Mutations in a minibinder directed at a HEPN domain-containing protein

The target was a HEPN domain-containing protein.

Target sequence: MIKIEIAEHINQYEYNEKVIEWCQSSEFPYYDWVIIITFYSALHKIDCCLHQIGLTDRDITSFRNEAKYGHQARNYEVMLNFKEIKQDYITLYTECRKLRYDQYKLNDISKEDLESFINIWYNKIKPFSLSKRSNSSKEIKRRRYKRKI

Starting binder sequence: EYTEEDFEDRVEILEDFIEDSYERGFPITEEKTIDLMDIFGLDPKDFLRVVKRLEKRLKKKKQDKKTKEMLKMVRFMKRVLRRKL

Predicted structure:
């Protein structure tokens, strides 16, 4: 089950990466769509990472007091487990959400806005490695609890 | 159901987030405050309790530059949430 879900997320991440690269090299002018694709590339990367630490889609969506949106449960897990990239991912989420709810401003995104989205936030998430980082995030949380005792 | 432990966990997570925001220069905006509330799965009243607990912790610390700036961020979040009550 978890292996199948990881492979699906990897495939979607790699597909989105090819689209992003094509958009950049061709100077594709619909920057709002590039931002949306870029956010979902980051989301698939994050889901791979969450599945690799043993969280299923159900674990992510059934976070104890959250029922509204899968994004909120995922965002909470990122804040708990992925300290190195939590600010970058949450910022990508917030900026992408703003675009989706402002119908009249989808075409107002400047090239500089797109470059900030990719170069500042997405490029921090892109190289994030699960095998190297996910356990240390959990260990930091556990260490805090043990110190309280 | 929200236990006291669940609220304390949220206070710790929020403190880490605010500290990182200071260190990396990420502003705490009204939009991010609302997103954090939604991420924690809390209504404005309950999230205000979390923010107030963090404020109390920071007031007890030595008031160096970092703690003062974190307090400004936390107090801004308080103002945002009070308007949502």
């Amino acid at each position: 089950m978890i292996k199948i879900e990881i492979a699906e997320h990897i495939n979607q991440y790699e597909y989105n990466e090819k689209v992003i690269e094509w958009c950049q090299s061709s100077e594709f002018p619909y920057y709002d769509w590039v931002i949306i694709i870029t956010f979902y590339s980051a989301l698939h990367k994050i889901d791979c990472c969450l599945h690799q630490i043993g969280l299923t889609d159900r674990d992510i969506t059934s976070f104890r007091n959250e029922a509204k949106y899968g994004h909120q449960a995922r965002n909470y897990e990122v804040m708990l487990n992925f300290k190195e990239i939590k600010q970058d991912y949450i910022t990508l989420y917030t900026e992408c959400r703003k675009l989706r709810y402002d119908q009249y401003k989808l075409n107002d995104i400047s090239k500089e806005d797109l470059e900030s989205f990719i170069n500042i936030w997405y490029n921090k998430i892109k190289p994030f490695s699960l095998s190297k980082r996910s356990n240390s995030s959990k260990e930091i949380k556990r260490r805090r609890y043990k110190r309280k005792i | 159901e929200y236990t006291e432990e669940d609220f304390e966990d949220r206070v710790e997570i929020l403190e880490d987030f605010i500290e990182d925001s200071y260190e990396r220069g990420f502003p705490i905006t009204e939009e991010k405050t609302i997103d954090l509330m939604d991420i924690f799965g809390l209504d404005p009243k309950d999230f205000l309790r979390v923010v107030k607990r963090l404020e109390k912790r920071l007031k007890k610390k030595k008031q160096d530059k970092k703690t003062k700036e974190m307090l400004k961020m936390v107090r801004f979040m308080k103002r945002v949430l009070r308007r949502k009550l």

All structures and outcomes reported here came from computation, and no affinity was measured.

Trial 1 combined p.Ser21Asp, p.Lys32Tyr and p.Ile39Met, and recognition of the target was predicted to deteriorate sharply. In the starting binder, Ser21 and Lys32 had hydrogen-bonded to target Gln87 and Thr91, respectively, and Ile39 had rested against target Asn75, Tyr76, Met79 and Ile90. The variant could not be placed reliably, and no single mutation could be blamed. The starting design remained the template.

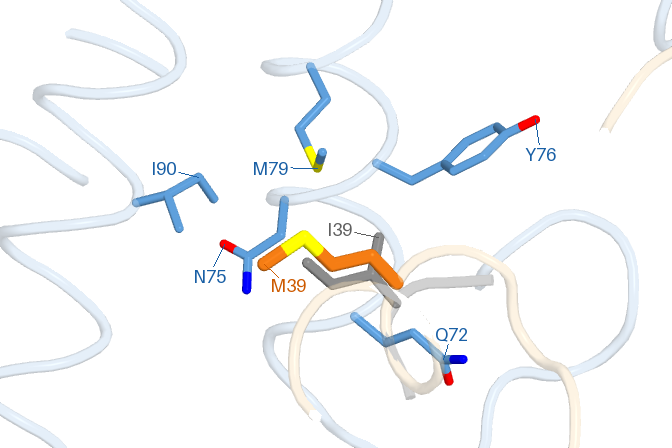
The p.Ile39Met site beside target Asn75, Tyr76, Met79 and Ile90, with the old side chain gray, the new one orange and target residues blue. Dashes in these pictures mark polar contacts in a single prediction; some don't hold up in repeat predictions, and the text doesn't count them.

Trial 2 introduced p.Asp9Tyr, p.Phe26Glu and p.Ile39Val, and in comparison to the template the binder showed a predicted gain in affinity. The pose shifted. Binder position 9 traded target Tyr145 for Phe63 and Leu80, nonpolar partners suited to an aromatic ring, while Glu26 gave up most of the phenylalanine's contacts. The smaller Val39 lay against target Asn75, Met79, Ile90 and Tyr93, with a backbone hydrogen bond to Asn75. Binder Glu5 also gained a salt bridge to target Arg64. The credit could not be divided, and all three mutations entered the template.

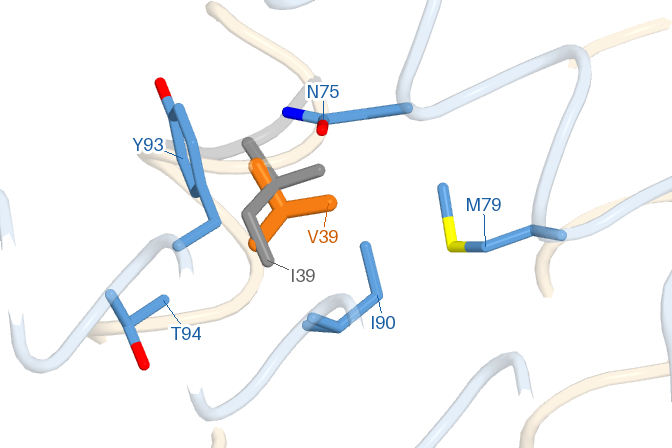
The p.Ile39Val site with target Asn75, Met79, Ile90 and Tyr93, the old binder laid onto the new pose.

Trial 3 made p.Ile13Leu, p.Glu23Ile and p.Phe40Met, a set judged a heavy loser for predicted binding. Binder Ile13 and Phe40 had both covered target Tyr76 and Met79, and Glu23 had formed a salt bridge with target Lys83. No dependable pose emerged. Reshaped hydrophobic packing or the missing charge could have been responsible, and the template was kept.

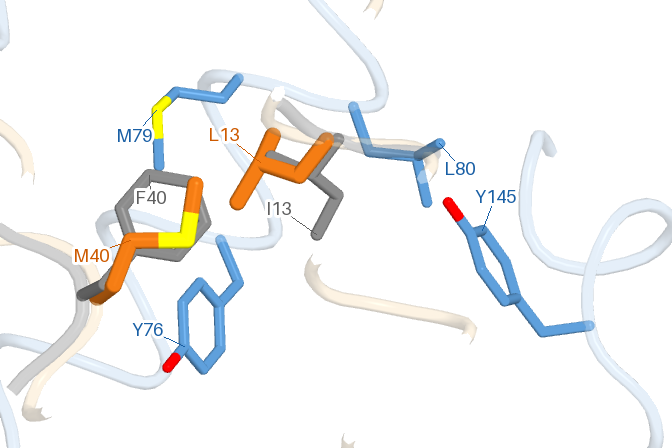
The p.Ile13Leu and p.Phe40Met sites near target Tyr76, Met79 and Leu80, overlaid on the earlier pose.

In trial 4, the model estimated that p.Glu23Leu greatly diminished binding. Leucine could not replace the salt bridge to target Lys83, and the placement again became uncertain. Together with the isoleucine in trial 3, this suggested that a hydrophobic residue was a poor neighbor for that lysine. Binder Glu23 was retained.

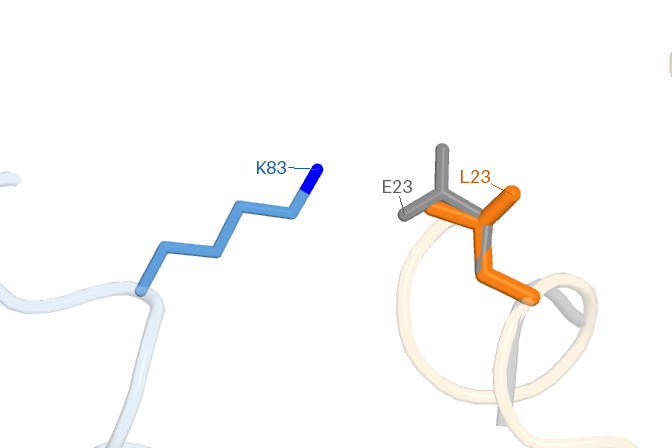
The p.Glu23Leu site beside target Lys83, overlaid on the earlier pose.

When the binder took on p.Phe17Leu in trial 5, the predicted result was a loss of binding. Binder Phe17 had lain against target Met79 and Gln87, whereas Leu17 met target Trp33 and Ile36 in a shifted pose. The salt bridges from binder Glu5 and Asp6 to target Arg64 disappeared. The larger, flat ring probably helped hold the first helix in place, and it was kept.

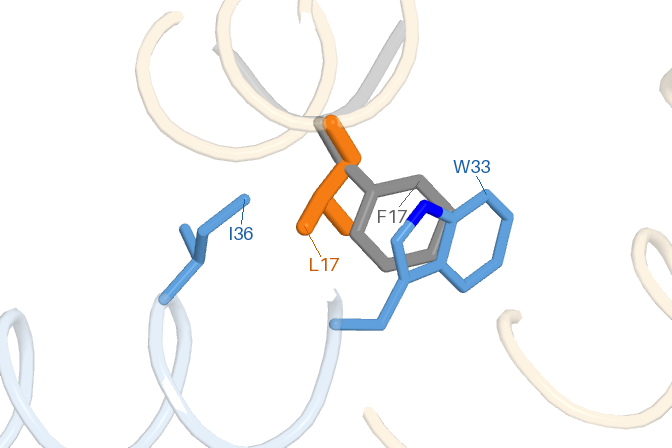
The p.Phe17Leu site with target Trp33 and Ile36, the old binder laid onto the new pose.

The trial 6 variant, carrying p.Tyr9Asp, p.Ile13Val and p.Val39Ile, showed much poorer predicted binding. Binder Asp9 left target Phe63 and Leu80 and only grazed Tyr76. The shorter Val13 kept target Met79 but lost Tyr76, and Ile39 lost Met79 and Tyr93. The pose moved and the salt bridges to target Arg64 broke. Thinner hydrophobic packing was a plausible cause, and none of these mutations was adopted.

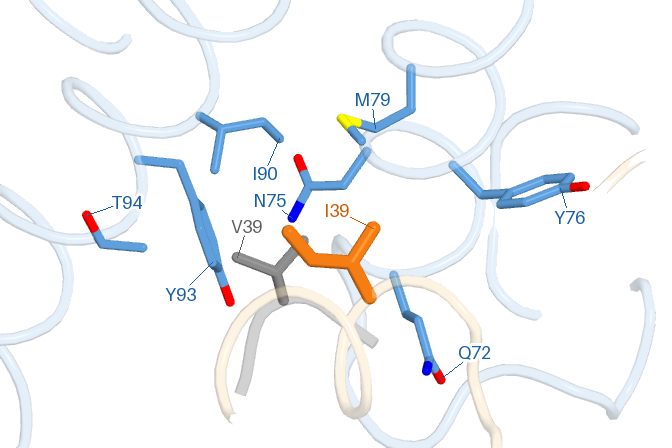
The p.Val39Ile site among target Asn75, Met79, Ile90 and Tyr93.

With p.Asp35Gln in trial 7, recognition of the target was expected to deteriorate severely. Binder Asp35 had touched target Thr94 and paired with Lys98, although it also sat near the like-charged Glu95. The neutral, longer glutamine gave no trustworthy pose, suggesting that the attraction to the lysine outweighed that repulsion. The aspartate stayed.

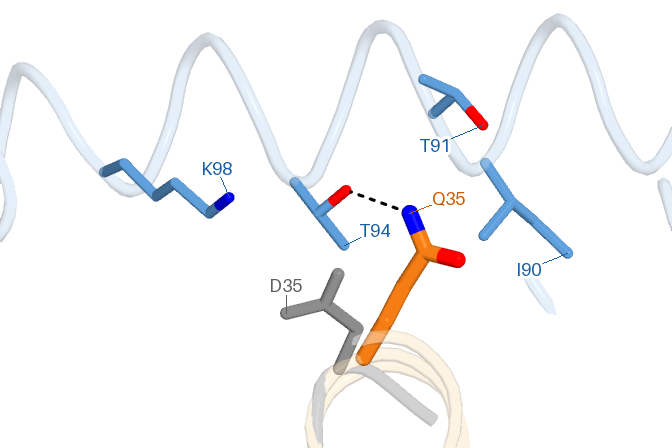
The p.Asp35Gln site near target Thr94 and Lys98.

In trial 8, the binder carrying p.Glu5Gln showed a large predicted loss of affinity relative to the template. Binder Glu5 had formed a salt bridge with target Arg64, but Gln5 found no lasting partner, and binder Val39 lost its backbone hydrogen bond to target Asn75. Because glutamine is about the size of glutamate, the missing charge was the likely cause. The mutation was discarded.

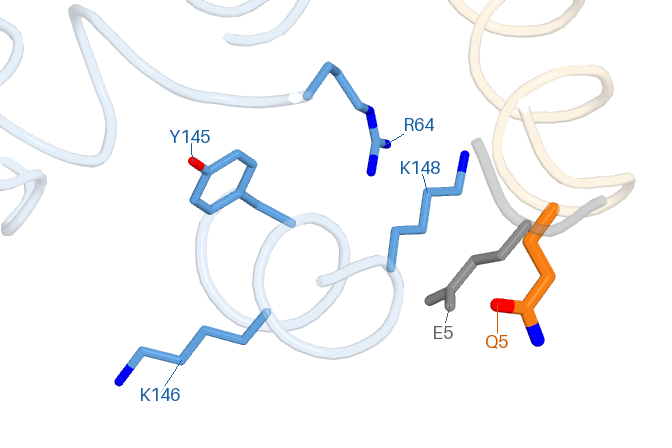
The p.Glu5Gln site with target Arg64, Tyr145, Lys146 and Lys148.

Trial 9 tested p.Val11Ala, which was rated a winner for predicted binding. Neither side chain made steady contact with the target. Elsewhere, binder Phe17 regained a backbone hydrogen bond to target Gln87, and binder Asp20 left target Lys83. Alanine favors helices more than valine does and may have steadied the first helix, but the contacts did not explain the gain. Ala11 joined the template.

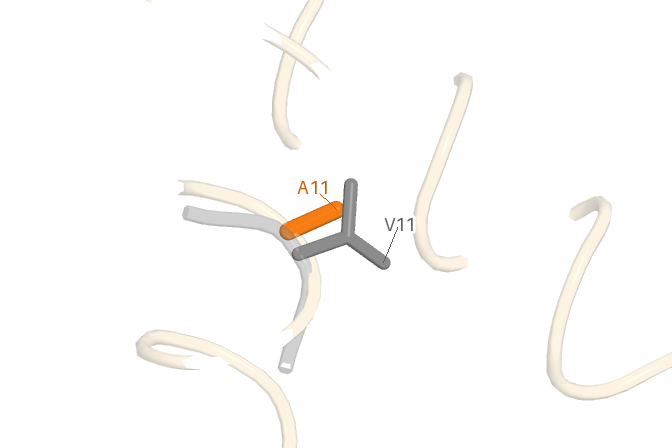
The p.Val11Ala site, with no target residue close enough to be drawn.

For trial 10, the model estimated that p.Phe40Tyr did not appreciably change binding. Like the phenylalanine, binder Tyr40 lay against target Tyr76 and Met79 and made a backbone hydrogen bond to Tyr76. The ring apparently did the work, with the added hydroxyl finding no new partner. The template kept Phe40.

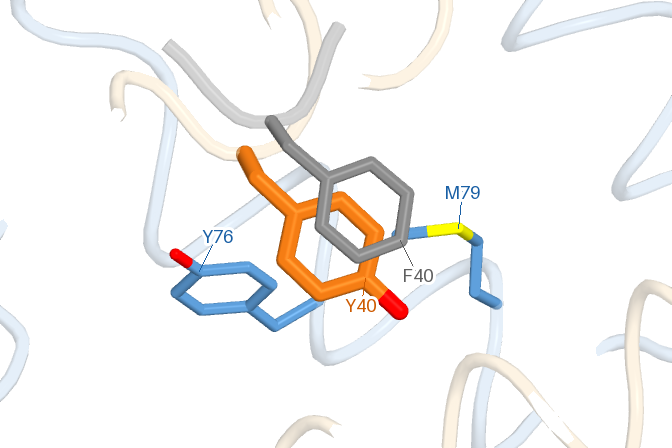
The p.Phe40Tyr site against target Tyr76 and Met79.

Giving the binder p.Asp38Glu in trial 11 resulted in a steep loss of predicted binding. Binder Glu38 preserved the salt bridge to target Arg97, but lost the aspartate's packing against that residue and its backbone hydrogen bond to target Gln72. The pose shifted, separating binder Asp6 from target Arg64. With the charge conserved, the extra methylene seemed to be at fault, and Asp38 was retained.

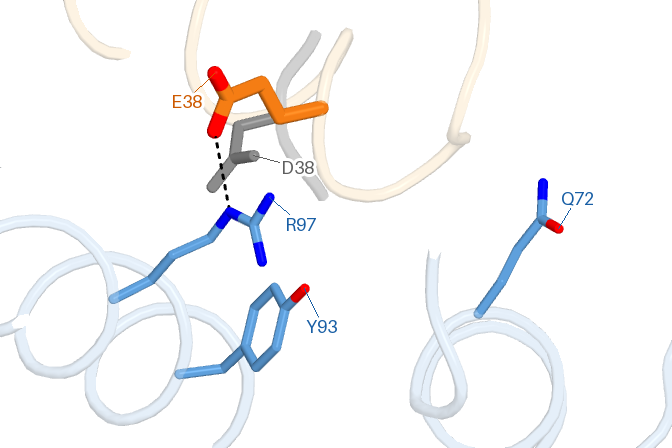
The p.Asp38Glu site with target Gln72, Tyr93 and Arg97.

The p.Arg24Met variant of trial 12 showed poorer modelled binding. Binder Arg24 had hydrogen-bonded to the backbone of target Glu84 and leaned on Gln87, whereas methionine, lacking a side-chain donor, only brushed Gln87. Binder Asp20 gained a salt bridge to target Lys86, but binder Ile13 and Phe17 lost target Tyr76 and Met79, respectively. The arginine, which stayed, appeared to secure this end of the helix.

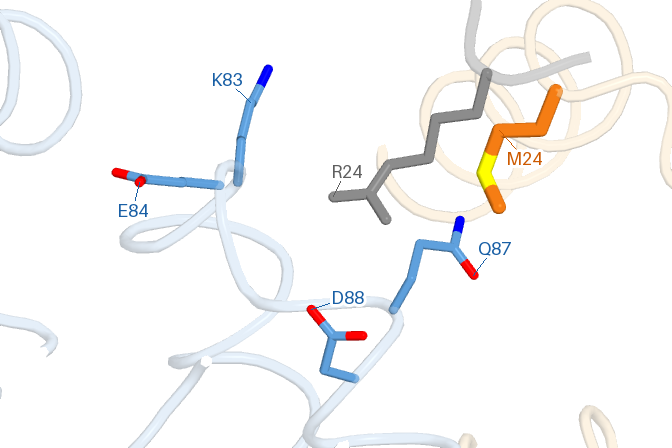
The p.Arg24Met site near target Lys83, Glu84, Gln87 and Asp88.

Trial 13 made p.Tyr9Asp alone, and recognition of the target was predicted to continue essentially unaltered. Binder Tyr9 had by then been lying against target Phe63, Arg64 and Tyr145. Asp9 instead formed a salt bridge with Arg64 and touched target Arg144, so charge pairing may have offset the lost aromatic packing. This suggested that the same mutation had not alone caused the loss in trial 6, although the template had since changed. Tyr9 was kept.

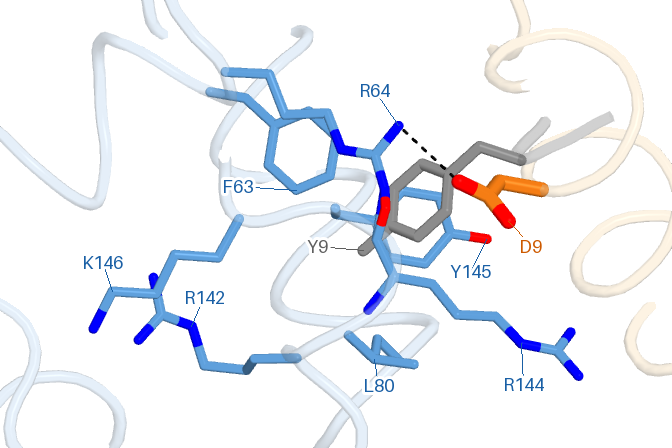
The p.Tyr9Asp site among target Phe63, Arg64, Arg144 and Tyr145.

Trial 14 combined p.Glu19Pro, p.Lys32Leu and p.Val39Met, and in comparison to the template the binder showed a major predicted loss of affinity. Binder Glu19 had lacked a steady target partner and Lys32 had barely reached target Gln87, while Val39 had fitted against target Met79, Ile90 and Tyr93. No reliable pose was found. Proline could have disrupted the first helix, and methionine, as in trial 1, may have been too long for position 39, but neither was tested alone. The set was dropped.

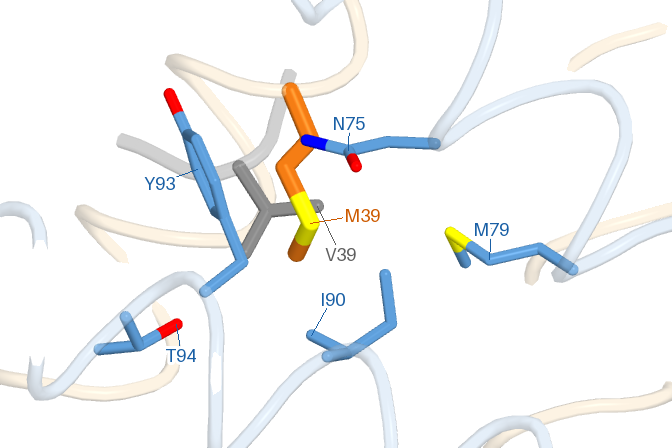
The p.Val39Met site beside target Met79, Ile90 and Tyr93.

In trial 15, p.Arg10Ile was judged a winner for predicted binding. Binder Arg10 had touched target Tyr76 and paired with Glu66, but had also placed its positive charge near target Arg64. Ile10 lay against target Phe63 and Tyr76. Binder Glu1 gained a backbone hydrogen bond to target Arg64, and binder Tyr2 engaged target Phe63 and Gln72. Relief of repulsion and added hydrophobic contact probably outweighed the lost salt bridge, and Ile10 was carried forward.

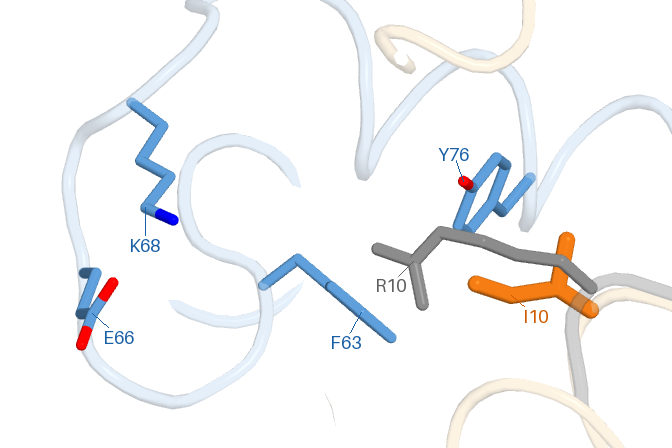
The p.Arg10Ile site with target Phe63, Glu66, Lys68 and Tyr76.

For trial 16, the model estimated that p.Asp20Ala, p.Arg24Ile and p.Phe40Tyr together strongly diminished binding. Binder Asp20 and Arg24 had hydrogen-bonded to target Gln87 and the Glu84 backbone, respectively, and the variant had no credible pose. Since binder Tyr40 had been tolerated earlier, the loss of those polar side chains was the likelier cause. The template was unchanged.

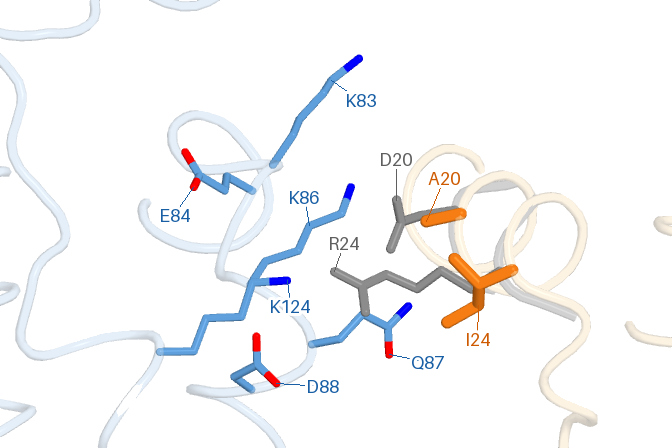
The p.Arg24Ile and p.Asp20Ala sites near target Glu84, Lys86 and Gln87, overlaid on the earlier pose.

When the binder took on p.Glu5Ser, p.Tyr9Glu and p.Asp20Phe in trial 17, the result was a large predicted loss of binding. Binder Glu5 had touched target Tyr145, Tyr9 had met target Phe63, Arg144 and Tyr145, and Asp20 had engaged target Lys86 and Gln87. The variant could not be positioned with confidence. Removing the acids at positions 5 and 20 echoed trials 8 and 16, although no mutation was isolated, and the set was rejected.

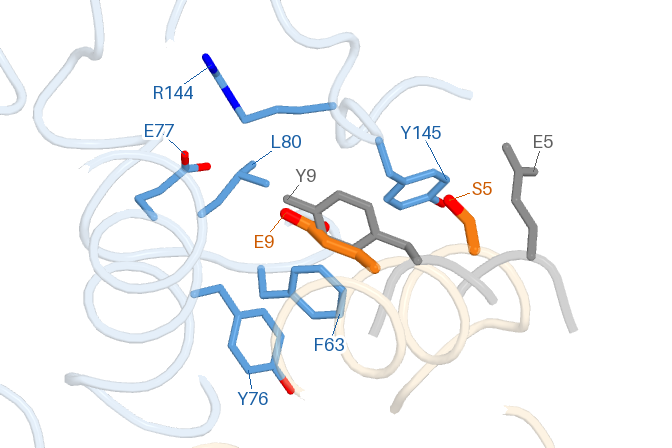
The p.Tyr9Glu and p.Glu5Ser sites near target Phe63, Arg144 and Tyr145, overlaid on the earlier pose.

The best design overall came from trial 15 and carried p.Asp9Tyr, p.Arg10Ile, p.Val11Ala, p.Phe26Glu and p.Ile39Val. Its interface was modelled with confidence, and its predicted binding was far better than that of the starting design.

Final binder sequence: EYTEEDFEYIAEILEDFIEDSYERGEPITEEKTIDLMDVFGLDPKDFLRVVKRLEKRLKKKKQDKKTKEMLKMVRFMKRVLRRKL

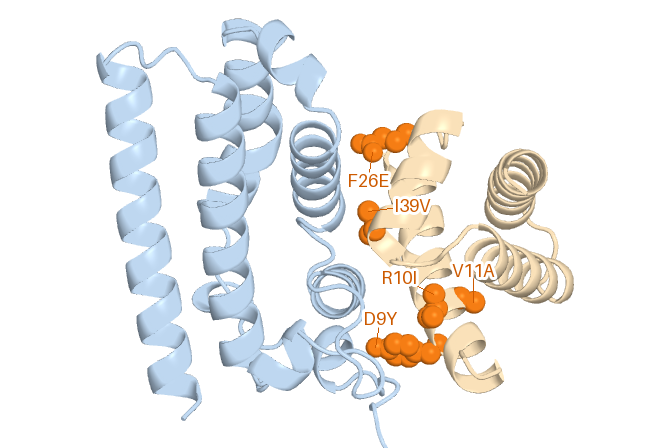
The whole final complex, with the target pale blue, the binder pale orange and side chains that differ from the start as orange spheres.

The predictions favored a hydrophobic center, with binder Ile10, Ile13, Phe17, Val39 and an aromatic residue at position 40 covering target Phe63, Tyr76, Met79, Ile90 and Tyr93. Around it they favored acidic binder residues facing basic target residues: Glu5 and Asp6 near Arg64, Glu23 near Lys83, Asp35 at Lys98 and the short Asp38 at Arg97. Binder Asp20 and Arg24 supplied hydrogen bonds around target Glu84 and Gln87. Binder position 9 accepted tyrosine or aspartate, and alanine was preferred to valine at position 11, away from the interface. The predictions argued against neutralizing binder positions 5, 23 or 35, lengthening Asp38, shrinking Phe17, making position 24 hydrophobic or keeping arginine at position 10. Methionine at position 39, proline in the first helix and nonpolar residues at position 20 were also disfavored, though only in combination with other mutations.